# Substitutions in an antibody Fv against a Myxococcota XRE family protein

The starting design is an antibody Fv set against a putative transcriptional regulator of the XRE family from Myxococcota, possibly a single domain of it.

Target: MPSYPLVVGAIMTAIPETIDARASTATAVARMSELDIRHLPVMAGDELVGILSQRDLERARAFLDSAPGVVGPNVGDLCTRTLLTVELDAPLDAVATQMADHKLGSALVLDEGELVGIVTNVDMYRCLADLVVQLQASQS

Starting design: VH: QVQLQESGPGLVKPSETLSLTCAVSGHPLKPYYRYGWIRQPPGRGLEWIGSILGPRITYTNPSLKSRATISVDTSKNQFSLKLNSVTAADTAVYYCARDRASLRYFQYWGQGTLVTVSS VL: DIQLTQSPSFLSASVGDRVTIICRASQGIDFRLAWYQQKPGKAPKLLIYAADTLASGVPSRFSGSGSGTEFTLTISSLQPEDFATYYCQQSYLNTYTFGQGTKVEIK

Predicted starting complex, target first:
């Protein structure tokens, strides 16, 4: 059986939807709902500044509901700025290890400095399931 | 450096299919960029026709959705437009273009090719 | 479908003038707006993206502003090479639209 390199680019979600750091949380909620996604990389111009999750928005909404009249944060204020960024050809096992060691739900994938994809825990789980099936079949 | 070049017949008869190809050089086609077609009738503005993301995902201007098909051939480093049932209203300069990945703005454009729909 | 309307459609100006072009969207598009310059016989050239970010190699006399439904392109001191047609373009979701264009002519 030919050996194919297992790199993050092979399993990532390509061309992720992004959101501007200046956007409101209402805009972010609308974008996630309209696109049926739970993560948005946060951009300031062409600079990747963070990642926003649906969970981040839910926590922010709960706080703002309990404190009427407070001006809420924008996406840039709310996003997680501790990022794992990896190159398109990064080995999948190395990326999975980094995600596990740093307790990160996603990694952002770059190609020549451009954001080209995202890989999530769910992507890793699907990949693992597929590999286990393939290994079991090859042992039959 | 990325370069794009349109090719195809400059004259197409009404009711026939307009068919154009964009050759991409200086960089391989990558499944995570959007490759698009934009047209401009003489003396008029720009109209986005559609874009393709990888070999299977297309986005098309709703006004042209029933007539326009965009495809990619990675082995030839090309992407293509087919526009069915053309009329004189489809006479335009046709541009191919590539956006910057996550930024979705067309940074790279071909030179454009005039397609005339006439008997 | 998101419609973009530019104003004015035509603008007559002299070298050195401050020029302002407005693009209005039929619904909120956040910061998902780009501006292009097109000279006769040439392909469009990207000037500004993300409403206010200058594309590489574009002179600093060009600037953009706005969000939501109203956006502005400003040329602070018009130069002879700036006589062209300008288009806005939205990319809010997965379908793109262009404004009808603004032709900037020499007075």
């Amino acid at each position: 059986m030919p050996s194919y390199p297992l790199v993050v680019g092979a399993i990532m979600t390509a061309i992720p939807e992004t959101i501007d750091a200046r956007a409101s949380t209402a805009t972010a909620v609308a974008r996630m709902s309209e696109l049926d996604i739970r993560h948005l990389p946060v951009m300031a111009g062409d600079e990747l500044v963070g990642i926003l999750s649906q969970r981040d928005l839910e926590r922010a909404r709960a706080f703002l509901d309990s404190a009427p009249g407070v001006v809420g944060p924008n996406v840039g204020d709310l996003c997680t700025r501790t990022l794992l960024t990896v190159e398109l050809d990064a080995p999948l096992d190395a990326v999975a290890t980094q995600m596990a060691d740093h307790k990160l739900g996603s990694a952002l994938v770059l190609d020549e400095g451009e954001l080209v994809g995202i890989v999530t825990n769910v992507d890793m789980y699907r990949c693992l399931a597929d590999l286990v099936v393939q290994l079991q079949a090859s042992q039959s | 450096q990325v370069q794009l070049q349109e090719s195809g017949p400059g004259l197409v008869k009404p009711s026939e299919t307009l068919s154009l190809t964009c050759a991409v050089s200086g960089h391989p086609l990558k499944p995570y960029y959007r490759y698009g077609w934009i047209r401009q009738p003489p003396g008029r503005g720009l109209e986005w026709i559609g874009s393709i993301l990888g070999p299977r995902i297309t986005y098309t201007n709703p006004s042209l959705k029933s007539r326009a098909t965009i495809s990619v051939d990675t082995s030839k480093n090309q992407f293509s437009l087919k526009l069915n049932s053309v009329t004189a209203a489809d006479t335009a300069v046709y541009y191919c273009a590539r956006d910057r990945a996550s930024l979705r703005y067309f940074q790279y454009w071909g030179q454009g090719t005039l397609v005339t729909v006439s008997s | 479908d998101i419609q973009l309307t530019q104003s004015p459609s035509f603008l007559s100006a002299s070298v050195g003038d401050r020029v302002t072009i407005i693009c209005r969207a039929s619904q909120g598009i956040d910061f998902r707006l780009a501006w292009y310059q097109q000279k006769p016989g040439k392909a469009p050239k990207l000037l500004i993206y993300a409403a206010d970010t200058l594309a590489s190699g574009v002179p600093s006399r060009f600037s953009g502003s706005g969000s939501g439904t109203e956006f502005t392109l400003t040329i602070s001191s018009l130069q002879p090479e700036d006589f062209a047609t300008y288009y806005c373009q939205q990319s809010y979701l997965n379908t793109y639209t262009f404004g009808q264009g603004t032709k900037v002519e020499i007075k």

Numbering runs sequentially along each chain. Binder residues are marked VH or VL, and unmarked residues belong to the target. All structures and changes in binding here are computed predictions, unconfirmed by measurement.

VH faces a largely acidic surface, with salt bridges from VH K30 to D111, VH R100 to E114, and VH R34 and VH R104 to E17. VH Y32 rests against I15, L88, D111 and V116. VL covers R22, G45 and D46 and reaches the helix bearing R31 and L35. Each trial alters the template, the best design up to that point.

## VL D to L at position 52

VL D52 forms a salt bridge with R22. Can leucine take its place?

Result: The variant comes out far behind in the prediction. No reliable pose emerges, so its contacts are unknown. Leucine cannot pair with arginine's charge, which suggests the salt bridge helps anchor VL.

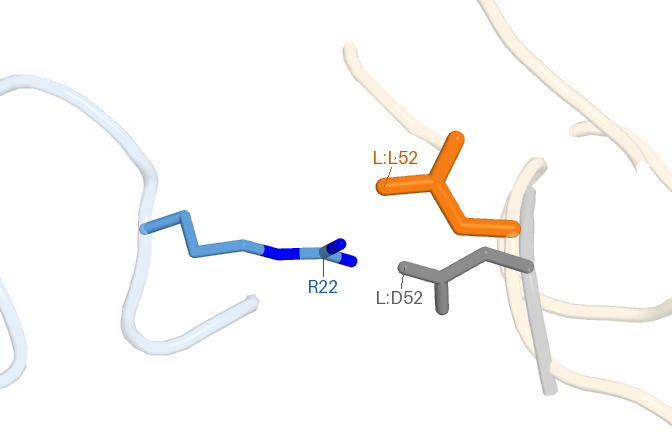
VL D to L at position 52 beside R22, with the old side chain gray, the new one orange and target residues blue. Only one of the repeated predictions is pictured each time, with dashes for its possible hydrogen bonds; some don't hold up in repeat predictions, and the text doesn't count them.

## VH K to R at position 30, VL T to Y at position 53

VH K30 pairs with D111, and VL T53 lies against G45. What do arginine and tyrosine do here?

Result: The pair comes out ahead in the prediction and becomes the template. VL Y53 spreads over A44 and G45 and hydrogen-bonds to the G45 backbone, while VH R30 only grazes D111. A ring plausibly suits the backbone these small residues leave exposed, though neither substitution is tested alone.

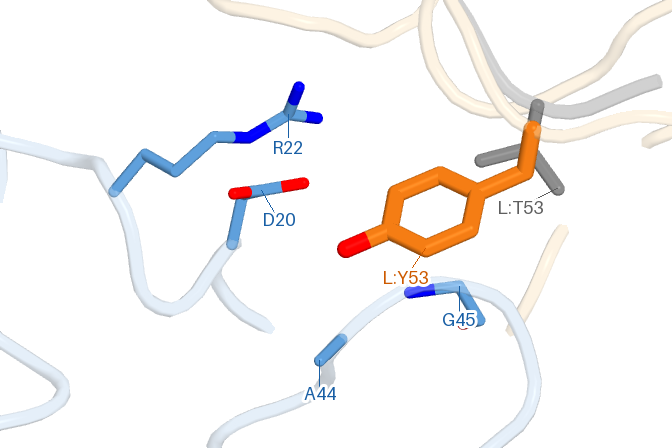
VL T to Y at position 53, with R22, A44 and G45.

## VH R to H at position 100, VH S to H at position 102

In the template, VH R100 bridges D46 and E114, while VH S102 brushes T18, M43 and L115. How do two histidines fare?

Result: In the prediction they come out behind. VH H102 packs against all three neighbours, but VH H100 rests on E114 with neither salt bridge. Histidine is shorter than arginine and mostly neutral, so lost charge pairing may outweigh the added packing.

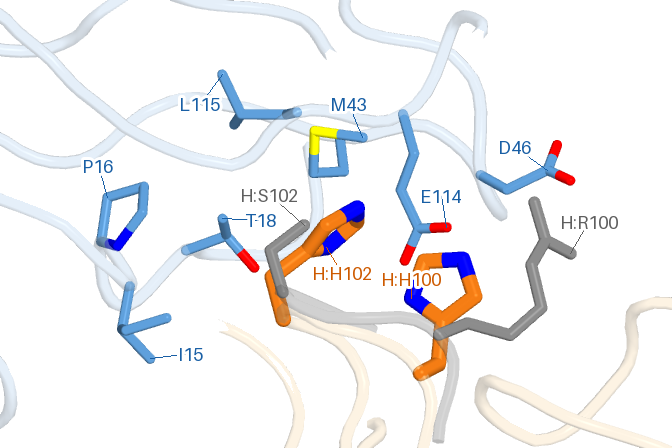
VH R to H at position 100 and S to H at position 102, with T18, M43, D46, E114 and L115.

## VH R to E at position 34, VH R to M at position 100

VH R34 now barely reaches E17, and VH R100 pairs with D46 and E114. What follows if both lose their positive charge?

Result: This variant falls behind in the prediction. Neither new residue keeps a steady contact with the target. Both trials that remove VH R100 point to a need for positive charge near these acids, although each includes a second substitution.

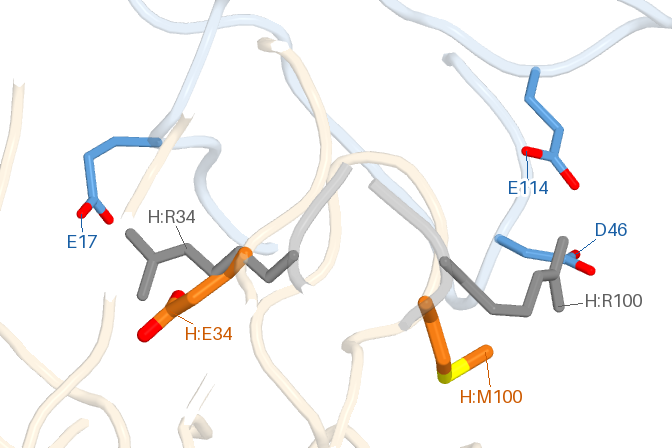
VH R to E at position 34 and R to M at position 100, with E17, D46 and E114.

## VL F to H at position 31

VL F31 lies against D20 and R22. Does a smaller, polar ring make a difference?

Result: The prediction puts the two level, and the template stays. VL H31 touches the same residues, so either flat ring seems to serve.

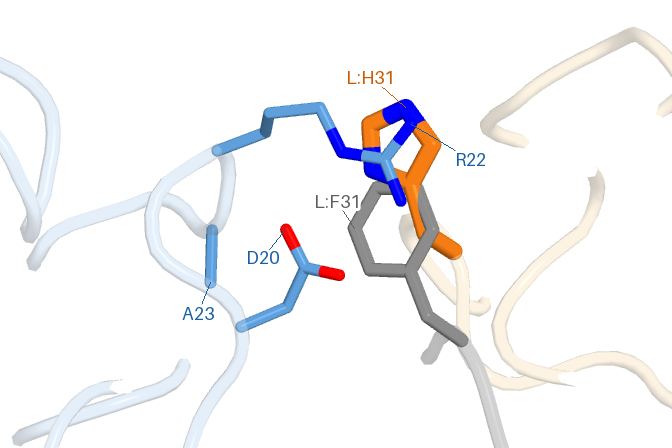
VL F to H at position 31, with D20, R22 and A23.

## VH L to A at position 53, VL Y to D at position 92

VH L53 has no steady target contact, and VL Y92 leans on R31. What comes of shortening both?

Result: The design comes out ahead in the prediction, and both substitutions carry forward. VL D92 forms a salt bridge with R31, while VH A53 makes no lasting contact at this stage. The new charge pair is the likelier cause, though the trial cannot separate the two.

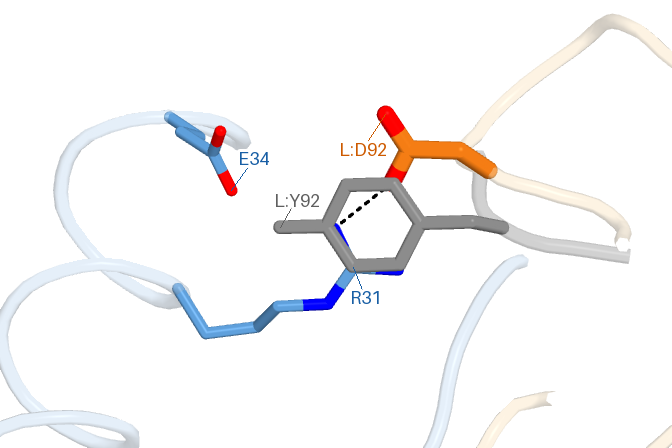
VL Y to D at position 92, with R31 and E34.

## VH R to S at position 30, VL A to R at position 50

VH R30 lightly touches L88 and D111, and the backbone of VL A50 hydrogen-bonds to R22. How does this combination compare?

Result: It lands behind the template in the prediction. VL R50 keeps the backbone bond and adds a hydrogen bond to T18, but VH S30 loses touch with the target and VH Y32 leaves D111. A long, positive side chain near R22 may be unwelcome, or the charge near D111 may be missed.

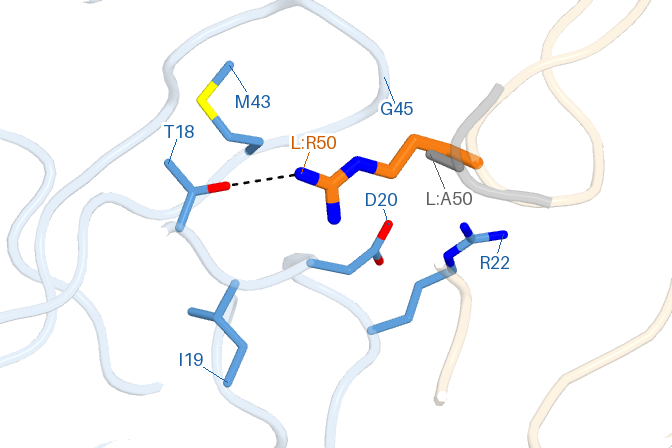
VL A to R at position 50, with T18, D20, R22 and G45.

## VL L to F at position 93

VL L93 sits against L35. What does an aromatic side chain change?

Result: The variant draws level in the prediction and is not kept. VL F93 also packs against L35, and its extra bulk appears to add little.

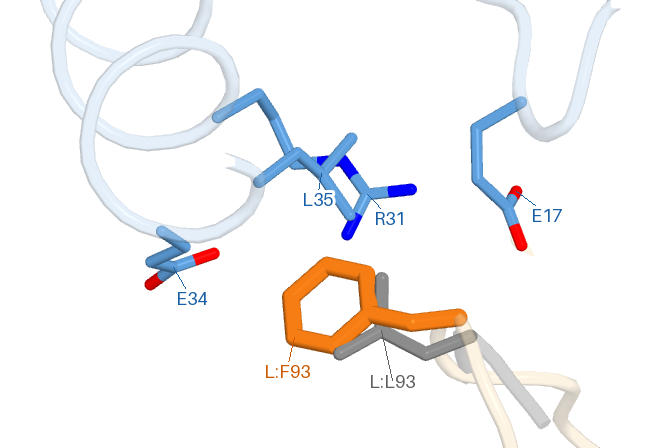
VL L to F at position 93, with R31, E34 and L35.

## VL L to H at position 93

How does histidine compare with the same leucine and its contact with L35?

Result: Predicted binding is about unchanged, so leucine remains. VL H93 trades L35 for packing and a hydrogen bond with E34. The position seems to accept either a polar or a nonpolar contact.

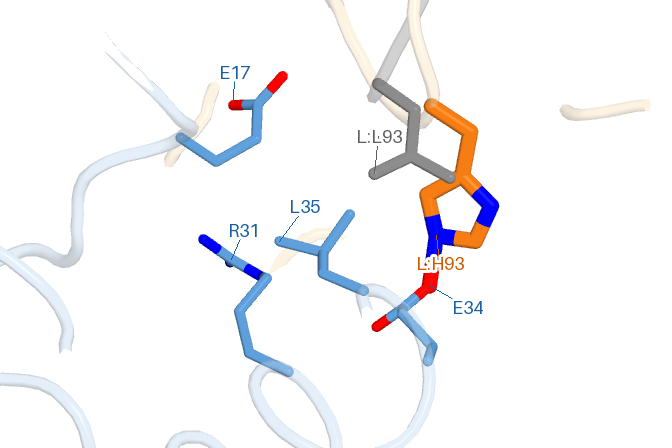
VL L to H at position 93, with R31, E34 and L35.

## VL A to P at position 50

VL A50 binds R22 through its backbone. What happens with a rigid proline?

Result: Proline comes out behind in the prediction. It keeps that bond and touches G45, but neighbouring VL Y49 loses its packing on G45 and its hydrogen bond to the D46 backbone. As with arginine, a side chain larger than alanine may disturb the local fit.

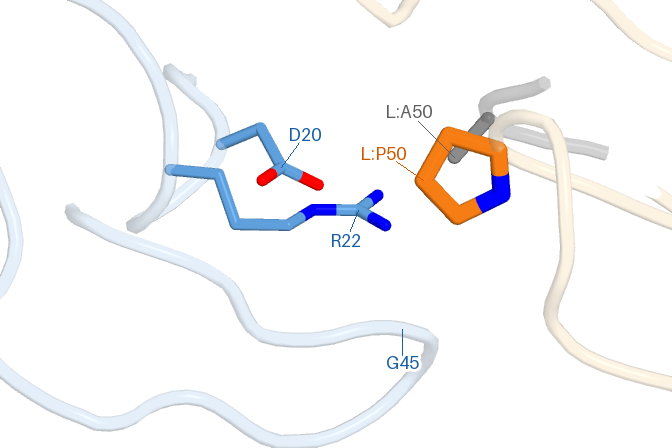
VL A to P at position 50, with D20, R22 and G45.

## VH R to K at position 34, VL A to L at position 50

VH R34 grazes P16, and VL A50 holds its backbone bond to R22. How do lysine and leucine perform?

Result: The prediction places them behind the template. VH K34 has no steady contact. VL L50 keeps the bond and reaches G45, while VL Y49 stops packing on D46. Crowding would fit all three replacements of VL A50, although only proline is tried alone.

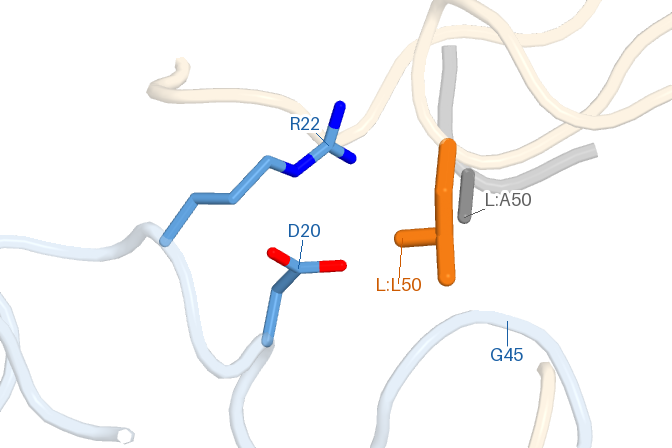
VL A to L at position 50, with D20, R22 and G45.

## VH Y to R at position 33

VH Y33 makes only glancing contact with D111 and E114. What does arginine do there?

Result: Arginine comes out ahead in the prediction and joins the template. It forms salt bridges with D111 and E112, hydrogen-bonds to the D111 backbone, and packs on D111 and E114. VH R30 now bridges D111 and E112 too, while VH Y32 lets go of D111. Long, positive side chains appear well matched to this acidic cluster.

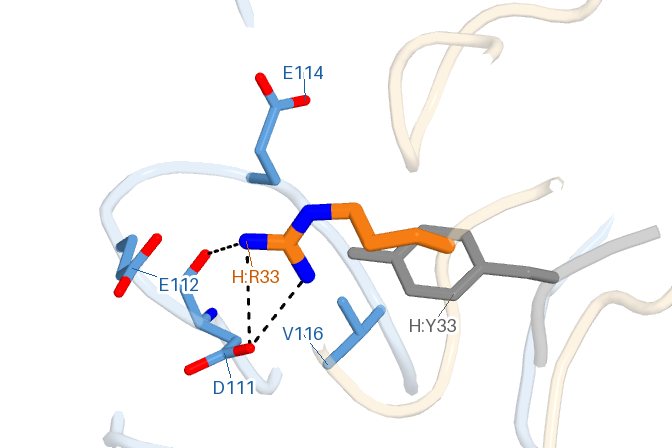
VH Y to R at position 33, with D111, E112, E114 and V116.

## VH Y to F at position 32

VH Y32 nestles among M12, A14, I15, L88 and V116. Does its hydroxyl matter?

Result: The two come out even in the prediction, and tyrosine stays. VH F32 touches the same nonpolar residues, suggesting that the ring does the work.

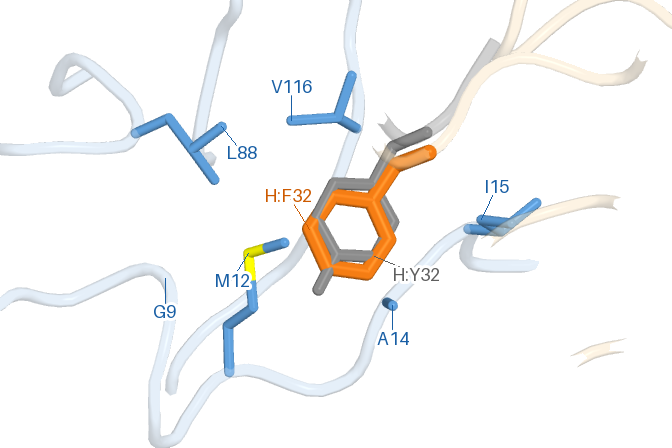
VH Y to F at position 32, with M12, A14, I15, L88 and V116.

## VH L to S at position 103

VH L103 rests against D46. What is the effect of a small, polar serine?

Result: The prediction shows no clear difference, and the template is unchanged. VH S103 has no steady contact, so leucine's packing against an acid probably contributes little.

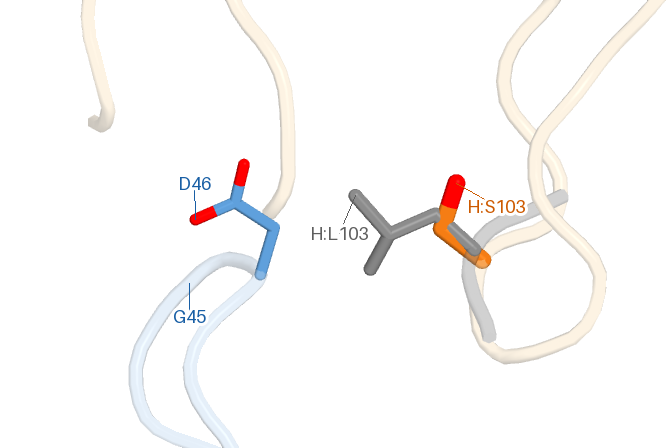
VH L to S at position 103, with G45 and D46.

## VL Y to W at position 53

VL Y53 covers A44 and G45 and hydrogen-bonds to the G45 backbone. How does tryptophan compare?

Result: It ties in the prediction and is not adopted. VL W53 covers both residues without the hydrogen bond, so ring packing may matter more than that bond.

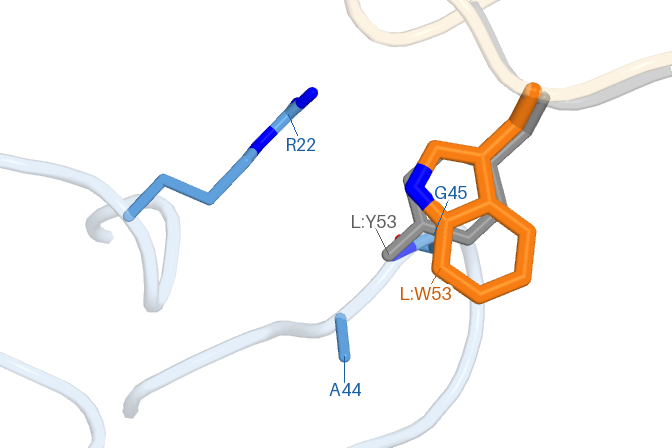
VL Y to W at position 53, with R22, A44 and G45.

## VL D to H at position 30, VL Y to H at position 49

VL D30 skims T27, and the framework residue VL Y49 packs on G45 and D46. What do histidines bring?

Result: Together they come out behind in the prediction. VL H30 packs on T27, and VL H49 keeps both contacts and hydrogen-bonds to D46. These contacts do not explain the setback.

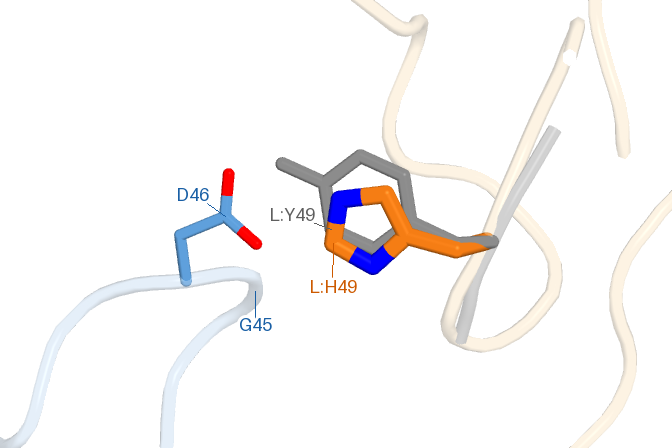
VL Y to H at position 49, with G45 and D46.

## The best design

The best design is the template that gained VH R33. It also carries VH R30, VH A53, VL Y53 and VL D92. It comes out far ahead of the start in the prediction, with a confidently modelled interface in which VH A53 now touches I15.

Final design: VH: QVQLQESGPGLVKPSETLSLTCAVSGHPLRPYRRYGWIRQPPGRGLEWIGSIAGPRITYTNPSLKSRATISVDTSKNQFSLKLNSVTAADTAVYYCARDRASLRYFQYWGQGTLVTVSS VL: DIQLTQSPSFLSASVGDRVTIICRASQGIDFRLAWYQQKPGKAPKLLIYAADYLASGVPSRFSGSGSGTEFTLTISSLQPEDFATYYCQQSDLNTYTFGQGTKVEIK

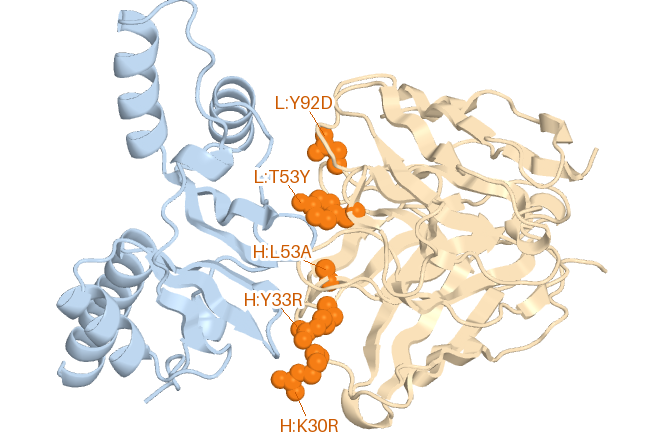
The whole final complex, with the target pale blue, the binder pale orange and side chains that differ from the start as orange spheres.

## What this target wants from a binder

The predictions favor matching charge patch by patch. On VH, they favor arginine at position 33 facing D111 and E112, supported by arginines at 30 and 100, the latter near D46. VH R104 pairs with E17 but is untested. On VL, they favor aspartate at 52 for R22 and probably at 92 for R31.

Rings suit the packing sites: tyrosine or phenylalanine at VH 32, phenylalanine or histidine at VL 31, and tyrosine or tryptophan at VL 53. VL 93 and VH 103 tolerate the substitutions tried.

The predictions argue most strongly against swapping VL D52 for a nonpolar leucine. They also disfavor enlarging VL A50 and, on evidence from paired substitutions only, replacing VH R100 or VH R34 or putting histidines at both VL 30 and VL 49.